# A nanobody against a CheY-like receiver domain

Target, CheY or a CheY-like receiver domain from Pseudomonadota: MASPAKALNGLRILVVEDNFLAAEVIRVVLEDNGYTVVGPVGRVDDGVRLAEAEALDGAVLDVNLNGDRCFPIAETLRGRGVPFMFLTGYDSSSIPAELRDTQRLGKPILEQQLIDAIGDLLAG

Starting nanobody: QVQLQESGGGLVMTGGSLRLSCAVSGRTTRFLITAWFRQAPGKEREFVSGMIINGRSTYSADSVKDRFTISRDKTKNTVYLQMNSLKPEDTAVYYCAAEVAFRYRTIDDPEEYDYWGQGTQVTVSS

Backbone model:
């Protein structure tokens, strides 16, 4: 079923990613698979603003946002009951204990892996 | 297995136009990024133009912006580079490149790309 923003279909997925090319790749992959993308945005404060204000069905968060961590955004989403996953190419030792069960997708990004991960996220 | 083959190069006068083609065979998944690079004698390979997922977004180097256009023909599984207002400094071997796994490099970094063609020569005479 379409998300409200698409008026016909598409669940709403927040994308937070500071790398412009990565954000574009993720956005186009999600849109081609019927999702509505909220964002993309690259800054923690913008991510928190959208996580507080928007109707969301899920989120994709790069852990490292130009030297800042995405965890304030993740906490906002958790408080709202919005499922989310991390994009990471790094050791997860810096992830707070309460977020260590969060679904993760490794880099480099393959299209089918992203789509499968989002499907798993939203099914749970 | 994936193969890329360029064609359409040749000799052209300053101010002229050429259309390069990159035929793709053997592919089982779509490319996330397809790009053209060029290499003049004695120079490093440099980015010319690229597109994300069959033309959803396109990018070009400043030196060719407004003169070169990257595009795709879905029916022929072919990527094009339309080159207008050619200058002698555009003389180079032109390569097409493609990738299926995004590595968080920049679009102009040759190491982002999985697959490369053999190249086609473009010579612009004054």
């Amino acid at each position: 079923m379409a998300s409200p923003a698409k008026a016909l279909n598409g669940l709403r997925i927040l994308v937070v990613e500071d790398n412009f090319l990565a954000a574009e790749v993720i956005r186009v992959v999600l849109e081609d698979n019927g999702y509505t993308v909220v964002g993309p945005v690259g800054r923690v404060d913008d991510g928190v603003r959208l996580a507080e204000a928007e109707a969301l069905d899920g989120a994709v968060l790069d852990v490292n946002l130009n030297g800042d961590r995405c965890f304030p955004i993740a906490e906002t989403l958790r408080g709202r009951g919005v499922p989310f996953m991390f994009l990471t190419g790094y050791d997860s030792s810096s992830i707070p204990a309460e977020l260590r069960d969060t679904q993760r997708l490794g880099k480099p990004i393959l299209e089918q892996q992203l789509i499968d991960a989002i499907g798993d996220l939203l099914a749970g | 297995q994936v193969q890329l083959q360029e064609s359409g190069g040749g000799l052209v006068m300053t101010g002229g136009s050429l259309r390069l083609s990159c035929a793709v065979s053997g592919r089982t998944t779509r490319f996330l990024i397809t790009a053209w690079f060029r290499q003049a004698p004695g120079k490093e390979r440099e980015f010319v133009s690229g597109m994300i997922i069959n033309g959803r977004s396109t990018y070009s180097a400043d030196s060719v912006k407004d003169r070169f256009t990257i595009s795709r023909d879905k029916t022929k599984n072919t990527v094009y580079l339309q080159m207008n207002s050619l200058k002698p400094e555009d003389t180079a071997v032109y390569y097409c490149a493609a990738e299926v796994a995004f590595r968080y490099r920049t679009i102009d970094d040759p190491e982002e790309y999985d697959y490369w063609g053999q190249g086609t020569q473009v010579t612009v005479s004054s």

The target site combined a helical face (F20 to D32) with nearby loops (including N19 and K107 to L110) and the adjoining E111. Numbering runs sequentially along each chain rather than by an antibody scheme, and every swap is in the nanobody. All structures and binding effects here were predicted by computer, not measured in a laboratory.

## The CDR loops along the helix

The first design combined L32→G in CDR1 with R56→S in CDR2. L32 had rested on target V25, while R56 had touched target V28 and formed salt bridges with E31 and D32, despite the like-charged R27 nearby. Computed binding fell steeply. No reliable docking emerged, perhaps because hydrophobic contact and charge pairing vanished together.

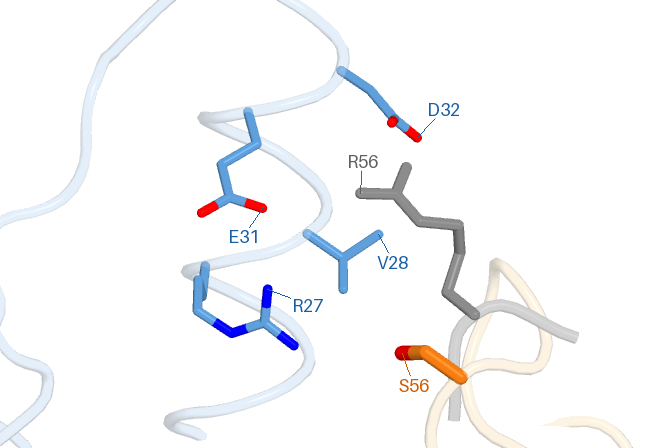
R56→S near target R27, V28, E31 and D32, with the old side chain gray, the new one orange and target residues blue. Throughout, dashed lines are the polar contacts of just the one model drawn; some don't hold up in repeat predictions, and the text doesn't count them.

F102→I changed a CDR3 residue that had lain against target L21 and A22 and made a backbone hydrogen bond with I109. Computed binding went up, making this the running best. Isoleucine kept that bond and touched target A22, V25, I26 and I109, suggesting that its branched shape suited this hydrophobic pocket better than a ring.

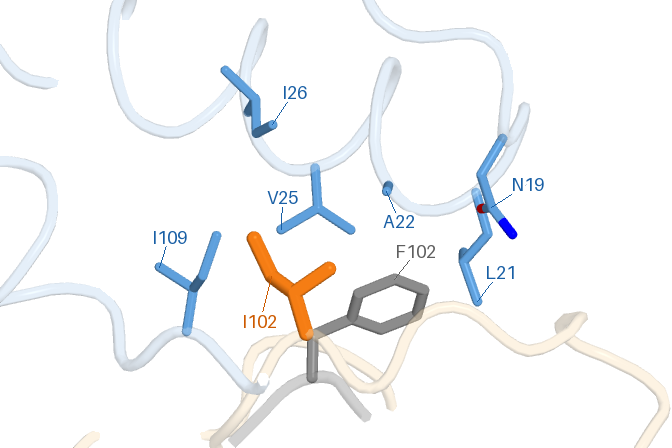
F102→I among target L21, A22, V25, I26 and I109.

Next, L32→V accompanied I102→L. L32 had contacted target V25 and E111, and I102 had occupied the pocket. The pair was far inferior by the score. Valine only grazed its partners, while leucine traded target I26 and I109 packing for L21, so either swap could have loosened the fit.

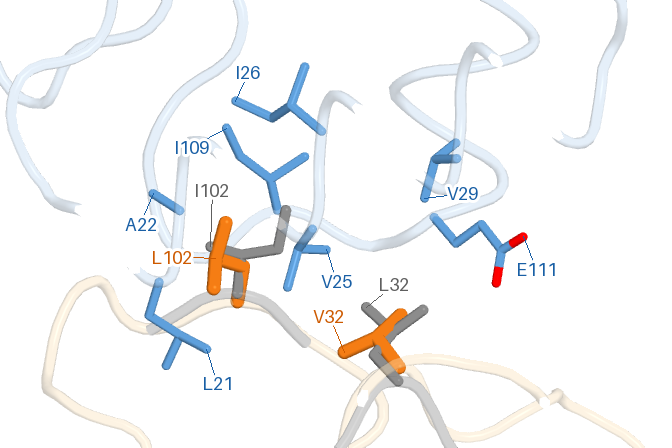
I102→L and L32→V with target L21, V25, I26, I109 and E111.

V100→K and I102→V altered a CDR3 residue that had skimmed target L110 and E111, along with the pocket residue. Computed binding went down. Lysine made only glancing contact, and valine no longer packed against target I26 or I109, possibly leaving the pocket underfilled.

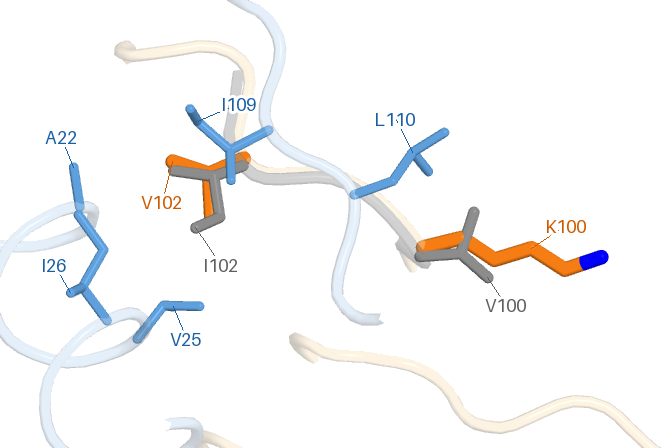
I102→V and V100→K beside target A22, V25, I26, I109 and L110.

L32→F with I102→L revisited the contact with target V25 and E111 and the neighbouring pocket. The design scored far below the running best. Phenylalanine added target L110, but leucine again lost I26 and I109 packing, and nanobody I107 left target L21. The loops may have shifted to accommodate the new shapes.

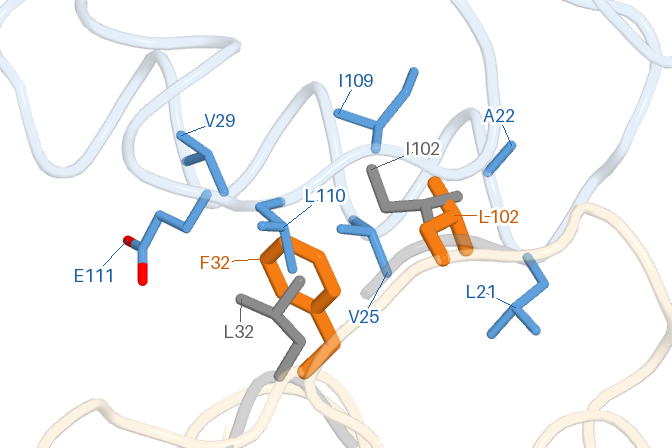
I102→L and L32→F near target L21, V25, L110 and E111.

## CDR1, CDR2 and the rim of the site

F31→L replaced a CDR1 residue with no lasting target contact. Computed binding stayed about level, and F31 was retained. Leucine made no lasting contact either, which probably explains the indifference.

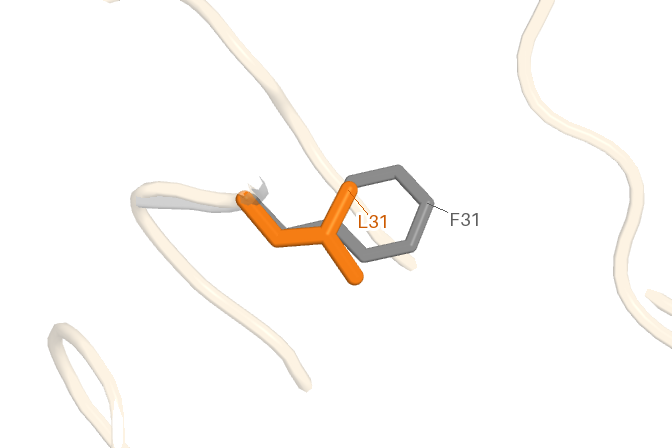
F31→L, with no target residue close enough to draw.

I52→N was paired with A101→F. In CDR2, I52 had covered target L21, E24, V25 and V28; in CDR3, A101 had brushed P108, I109 and L110. Computed binding dropped sharply. Phenylalanine packed against those three loop residues, but asparagine merely grazed E24. A polar amide plausibly made poor cover for the largely hydrophobic helix, though neither swap was tested alone.

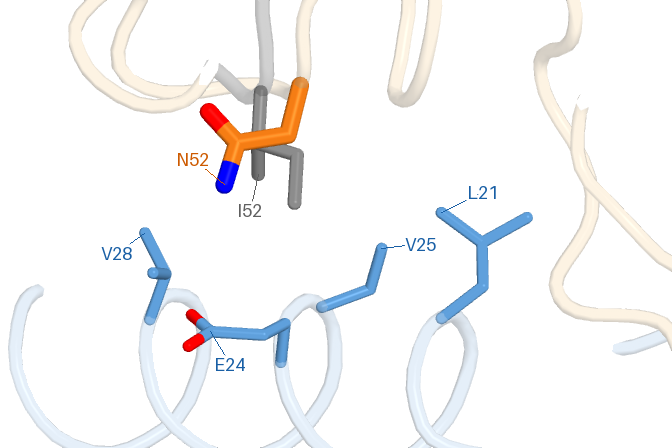
I52→N facing target L21, E24, V25 and V28.

Another design joined I33→V in CDR1 to Y59→R in CDR2. I33 had touched target L21 and V25, and Y59 had leaned on F20. The score was essentially unchanged, so the running best stood. Valine kept only L21 and arginine found no steady partner, suggesting that the lost contacts mattered little.

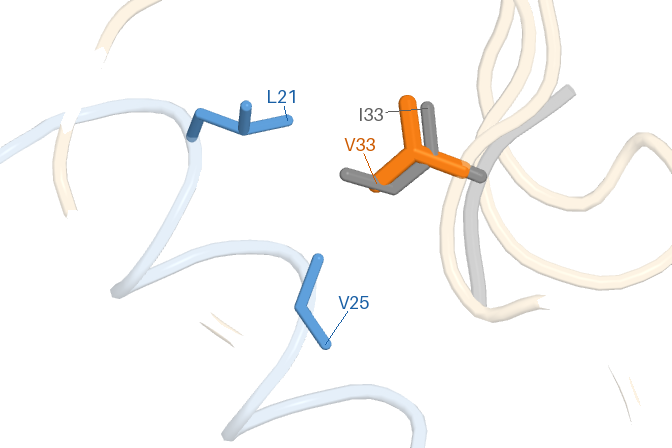
I33→V beside target L21 and V25.

## The pocket and its neighbours

I102→L came with Y104→H. Beside the pocket held by I102, Y104 had hydrogen-bonded to target E17 and the N19 backbone, and packed against both as well as A22, K107 and I109. This design was much inferior by the score. Leucine preserved the pocket contacts this time, while histidine hydrogen-bonded to target D62 and K107 but packed only against K107. Contacts alone did not settle which swap was responsible.

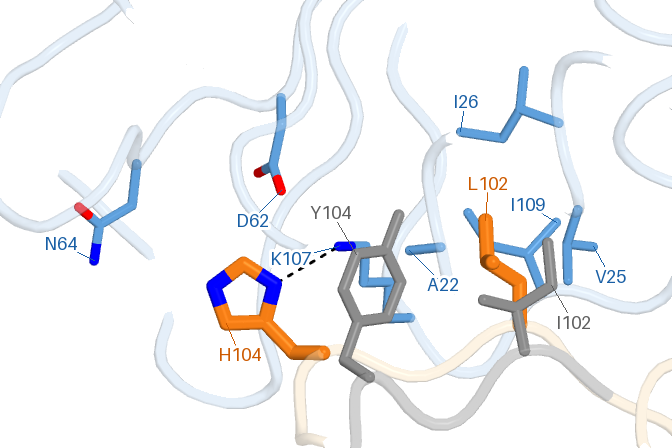
Y104→H and I102→L among target A22, I26, D62, K107 and I109.

L32→G, on its own, removed the side chain lying against target V25 and E111. Computed binding plunged, and no dependable docking was found. Leucine probably supplied both hydrophobic packing and loop stability that flexible glycine could not.

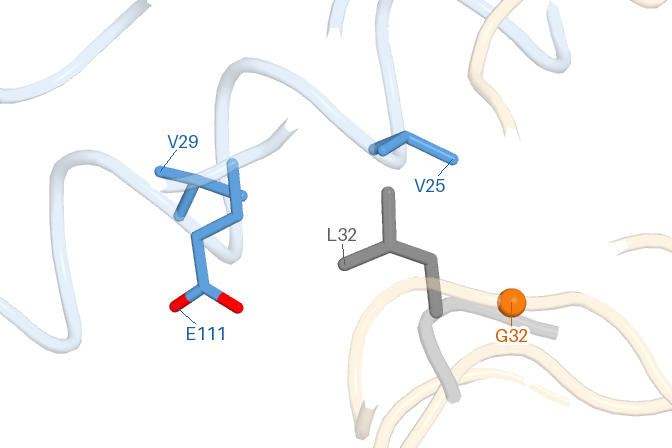
L32→G opposite target V25, V29 and E111.

I102→W and Y104→F changed the pocket residue and the tyrosine bonded to target E17. The result ranked far beneath the running best. Tryptophan reached target L114 but lost A22; phenylalanine reached I26 and L87 but lacked the hydroxyl for E17. The two rings may have crowded the pocket.

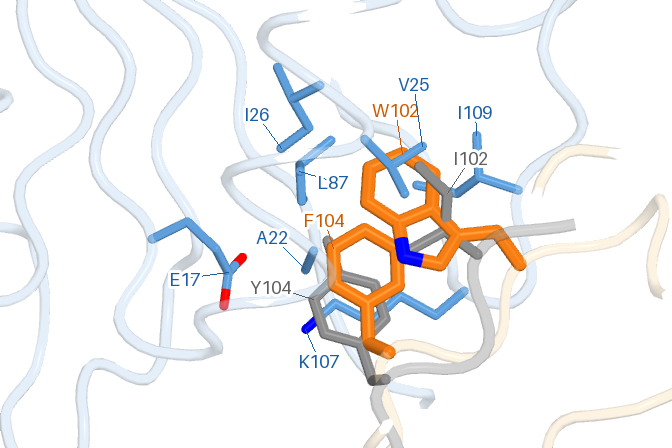
Y104→F and I102→W among target E17, A22, I26, L87 and I109.

I53→A, at a CDR2 contact with target V28, was combined with I102→P in the pocket. Computed binding went down heavily. Alanine hardly reached V28, and proline packed only against target V25. Having no backbone NH, proline also gave up the hydrogen bond to I109, a likely contributor.

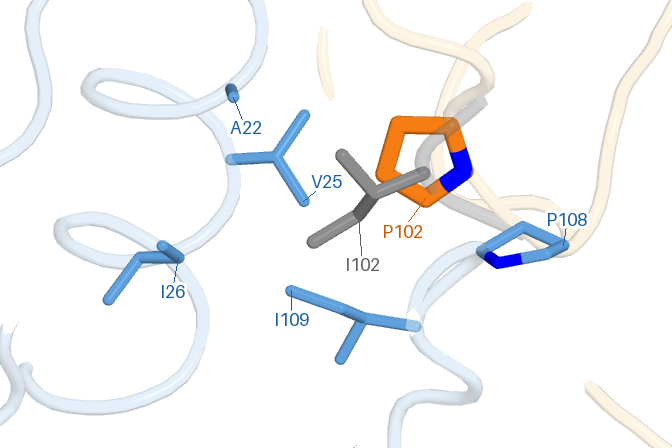
I102→P near target A22, V25, I26, P108 and I109.

L32→F was then tested alone, at the contact with target V25 and E111. By the score it was far inferior. The ring added target V29 and L110, yet nanobody Y104 lost its contacts with target E17 and its packing on N19. Extra bulk seemingly disturbed the fit elsewhere; given the smaller replacements too, this position appeared to need leucine's size.

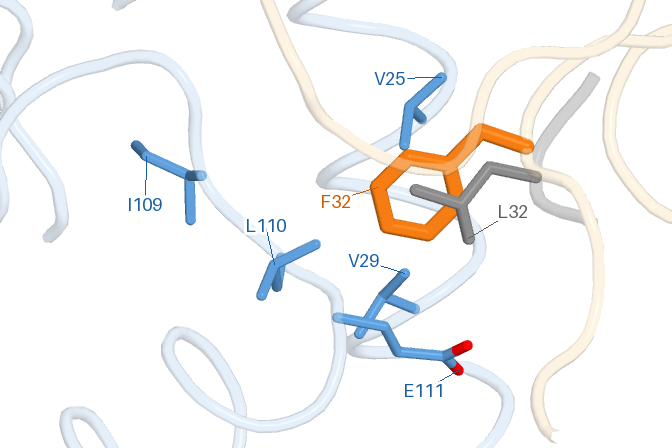
L32→F against target V25, V29, L110 and E111.

## The target's loops and charged patches

V100→A and Y104→D replaced the valine skimming target L110 and E111 and the tyrosine spanning E17, N19, A22, K107 and I109. Computed binding rose, and both swaps entered the running best. Alanine stayed at the fringe, aspartate kept the hydrogen bond to the N19 backbone, and nanobody A101 and R103 settled against target P108. Smaller side chains may have let CDR3 seat differently, but the lost tyrosine contacts left the gain poorly explained.

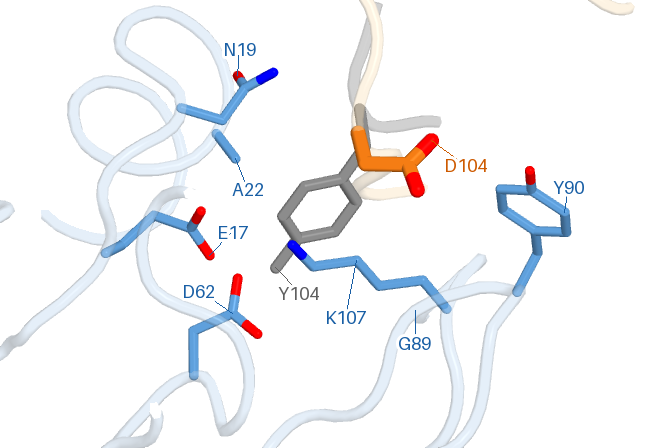
Y104→D near target E17, N19, D62 and K107.

A101→T and R103→I changed the two residues now resting on target P108. The design was inferior by the score and was set aside. Both replacements kept P108, and threonine added I109 and L110, so the contacts offered no clear reason.

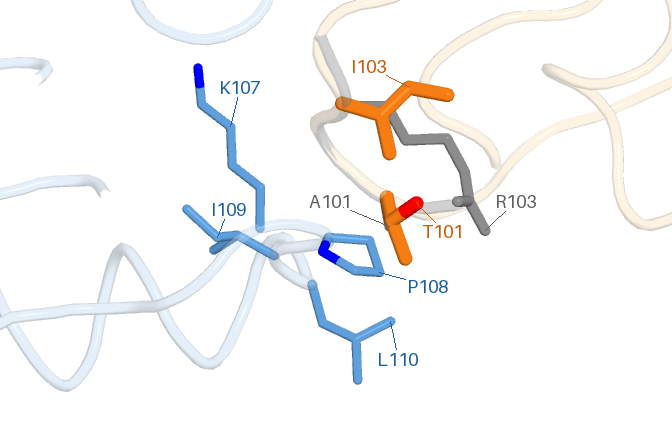
A101→T and R103→I along target K107, P108, I109 and L110.

I53→K was combined with E112→L in CDR3. I53 had touched target V28, and E112 had touched target L21. Computed binding climbed, and both swaps were kept. Lysine formed salt bridges with target D32 and E111, while nanobody R30 lost its bridges to both and R56 lost its bridge to D32. Lysine may have served that acidic patch better, and leucine was a more natural partner for L21, which it still touched; their separate shares remained unknown.

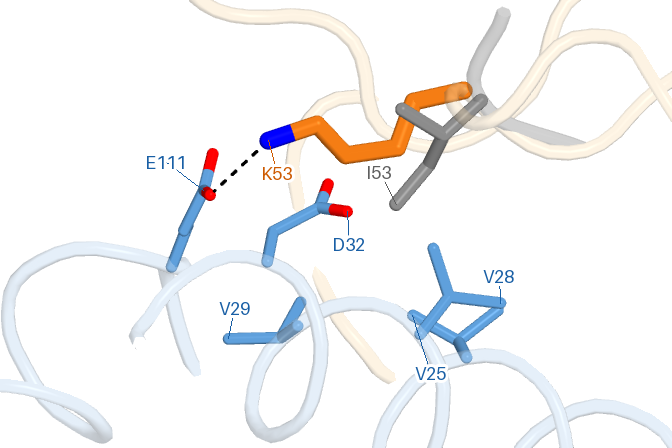
I53→K near target V28, D32 and E111.

## The assembled interface

The overall best carried I53→K, V100→A, F102→I, Y104→D and E112→L. Its computed binding was far superior to the start's, with a confidently predicted interface. In this model, nanobody D104 formed a salt bridge with target K107, although it lay near the like-charged E17 and D62.

Final nanobody: QVQLQESGGGLVMTGGSLRLSCAVSGRTTRFLITAWFRQAPGKEREFVSGMIKNGRSTYSADSVKDRFTISRDKTKNTVYLQMNSLKPEDTAVYYCAAEAAIRDRTIDDPELYDYWGQGTQVTVSS

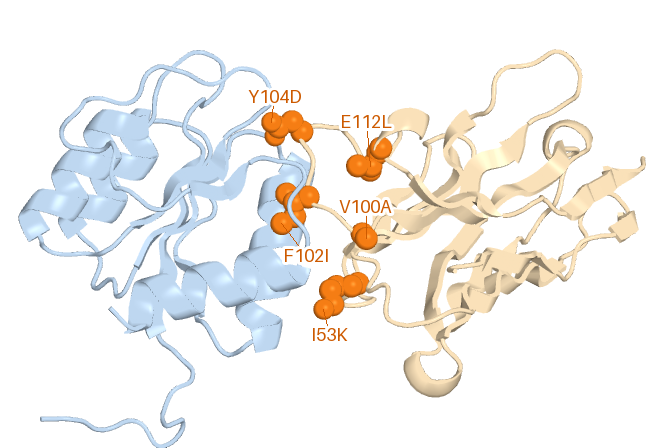
The whole final complex, with the target pale blue, the nanobody pale orange and side chains that differ from the start as orange spheres.

## What this target wants

The predictions favored a hydrophobic centre with closely matched shapes. Nanobody I102 filled the pocket of target A22, V25, I26 and I109 while hydrogen-bonding to the I109 backbone, and L32 covered target V25 and E111. These two had the clearest support, from single swaps. Nanobody I52 lay across the helix, with I33, I107 and L112 around target L21.

At the edges, the predictions favored complementary charges, though the evidence came from paired swaps: lysine at nanobody position 53 for target D32 and E111, and aspartate at 104 near target K107. Nanobody positions 31, 33 and 59 tolerated the changes tried.

The predictions argued against glycine or phenylalanine at nanobody position 32. Designs with valine there, asparagine at 52, or leucine, valine, tryptophan or proline at 102 also fared worse, though always alongside another swap. Added contacts alone did not reliably raise computed binding; matching side-chain size, shape and charge to each patch appeared to matter more.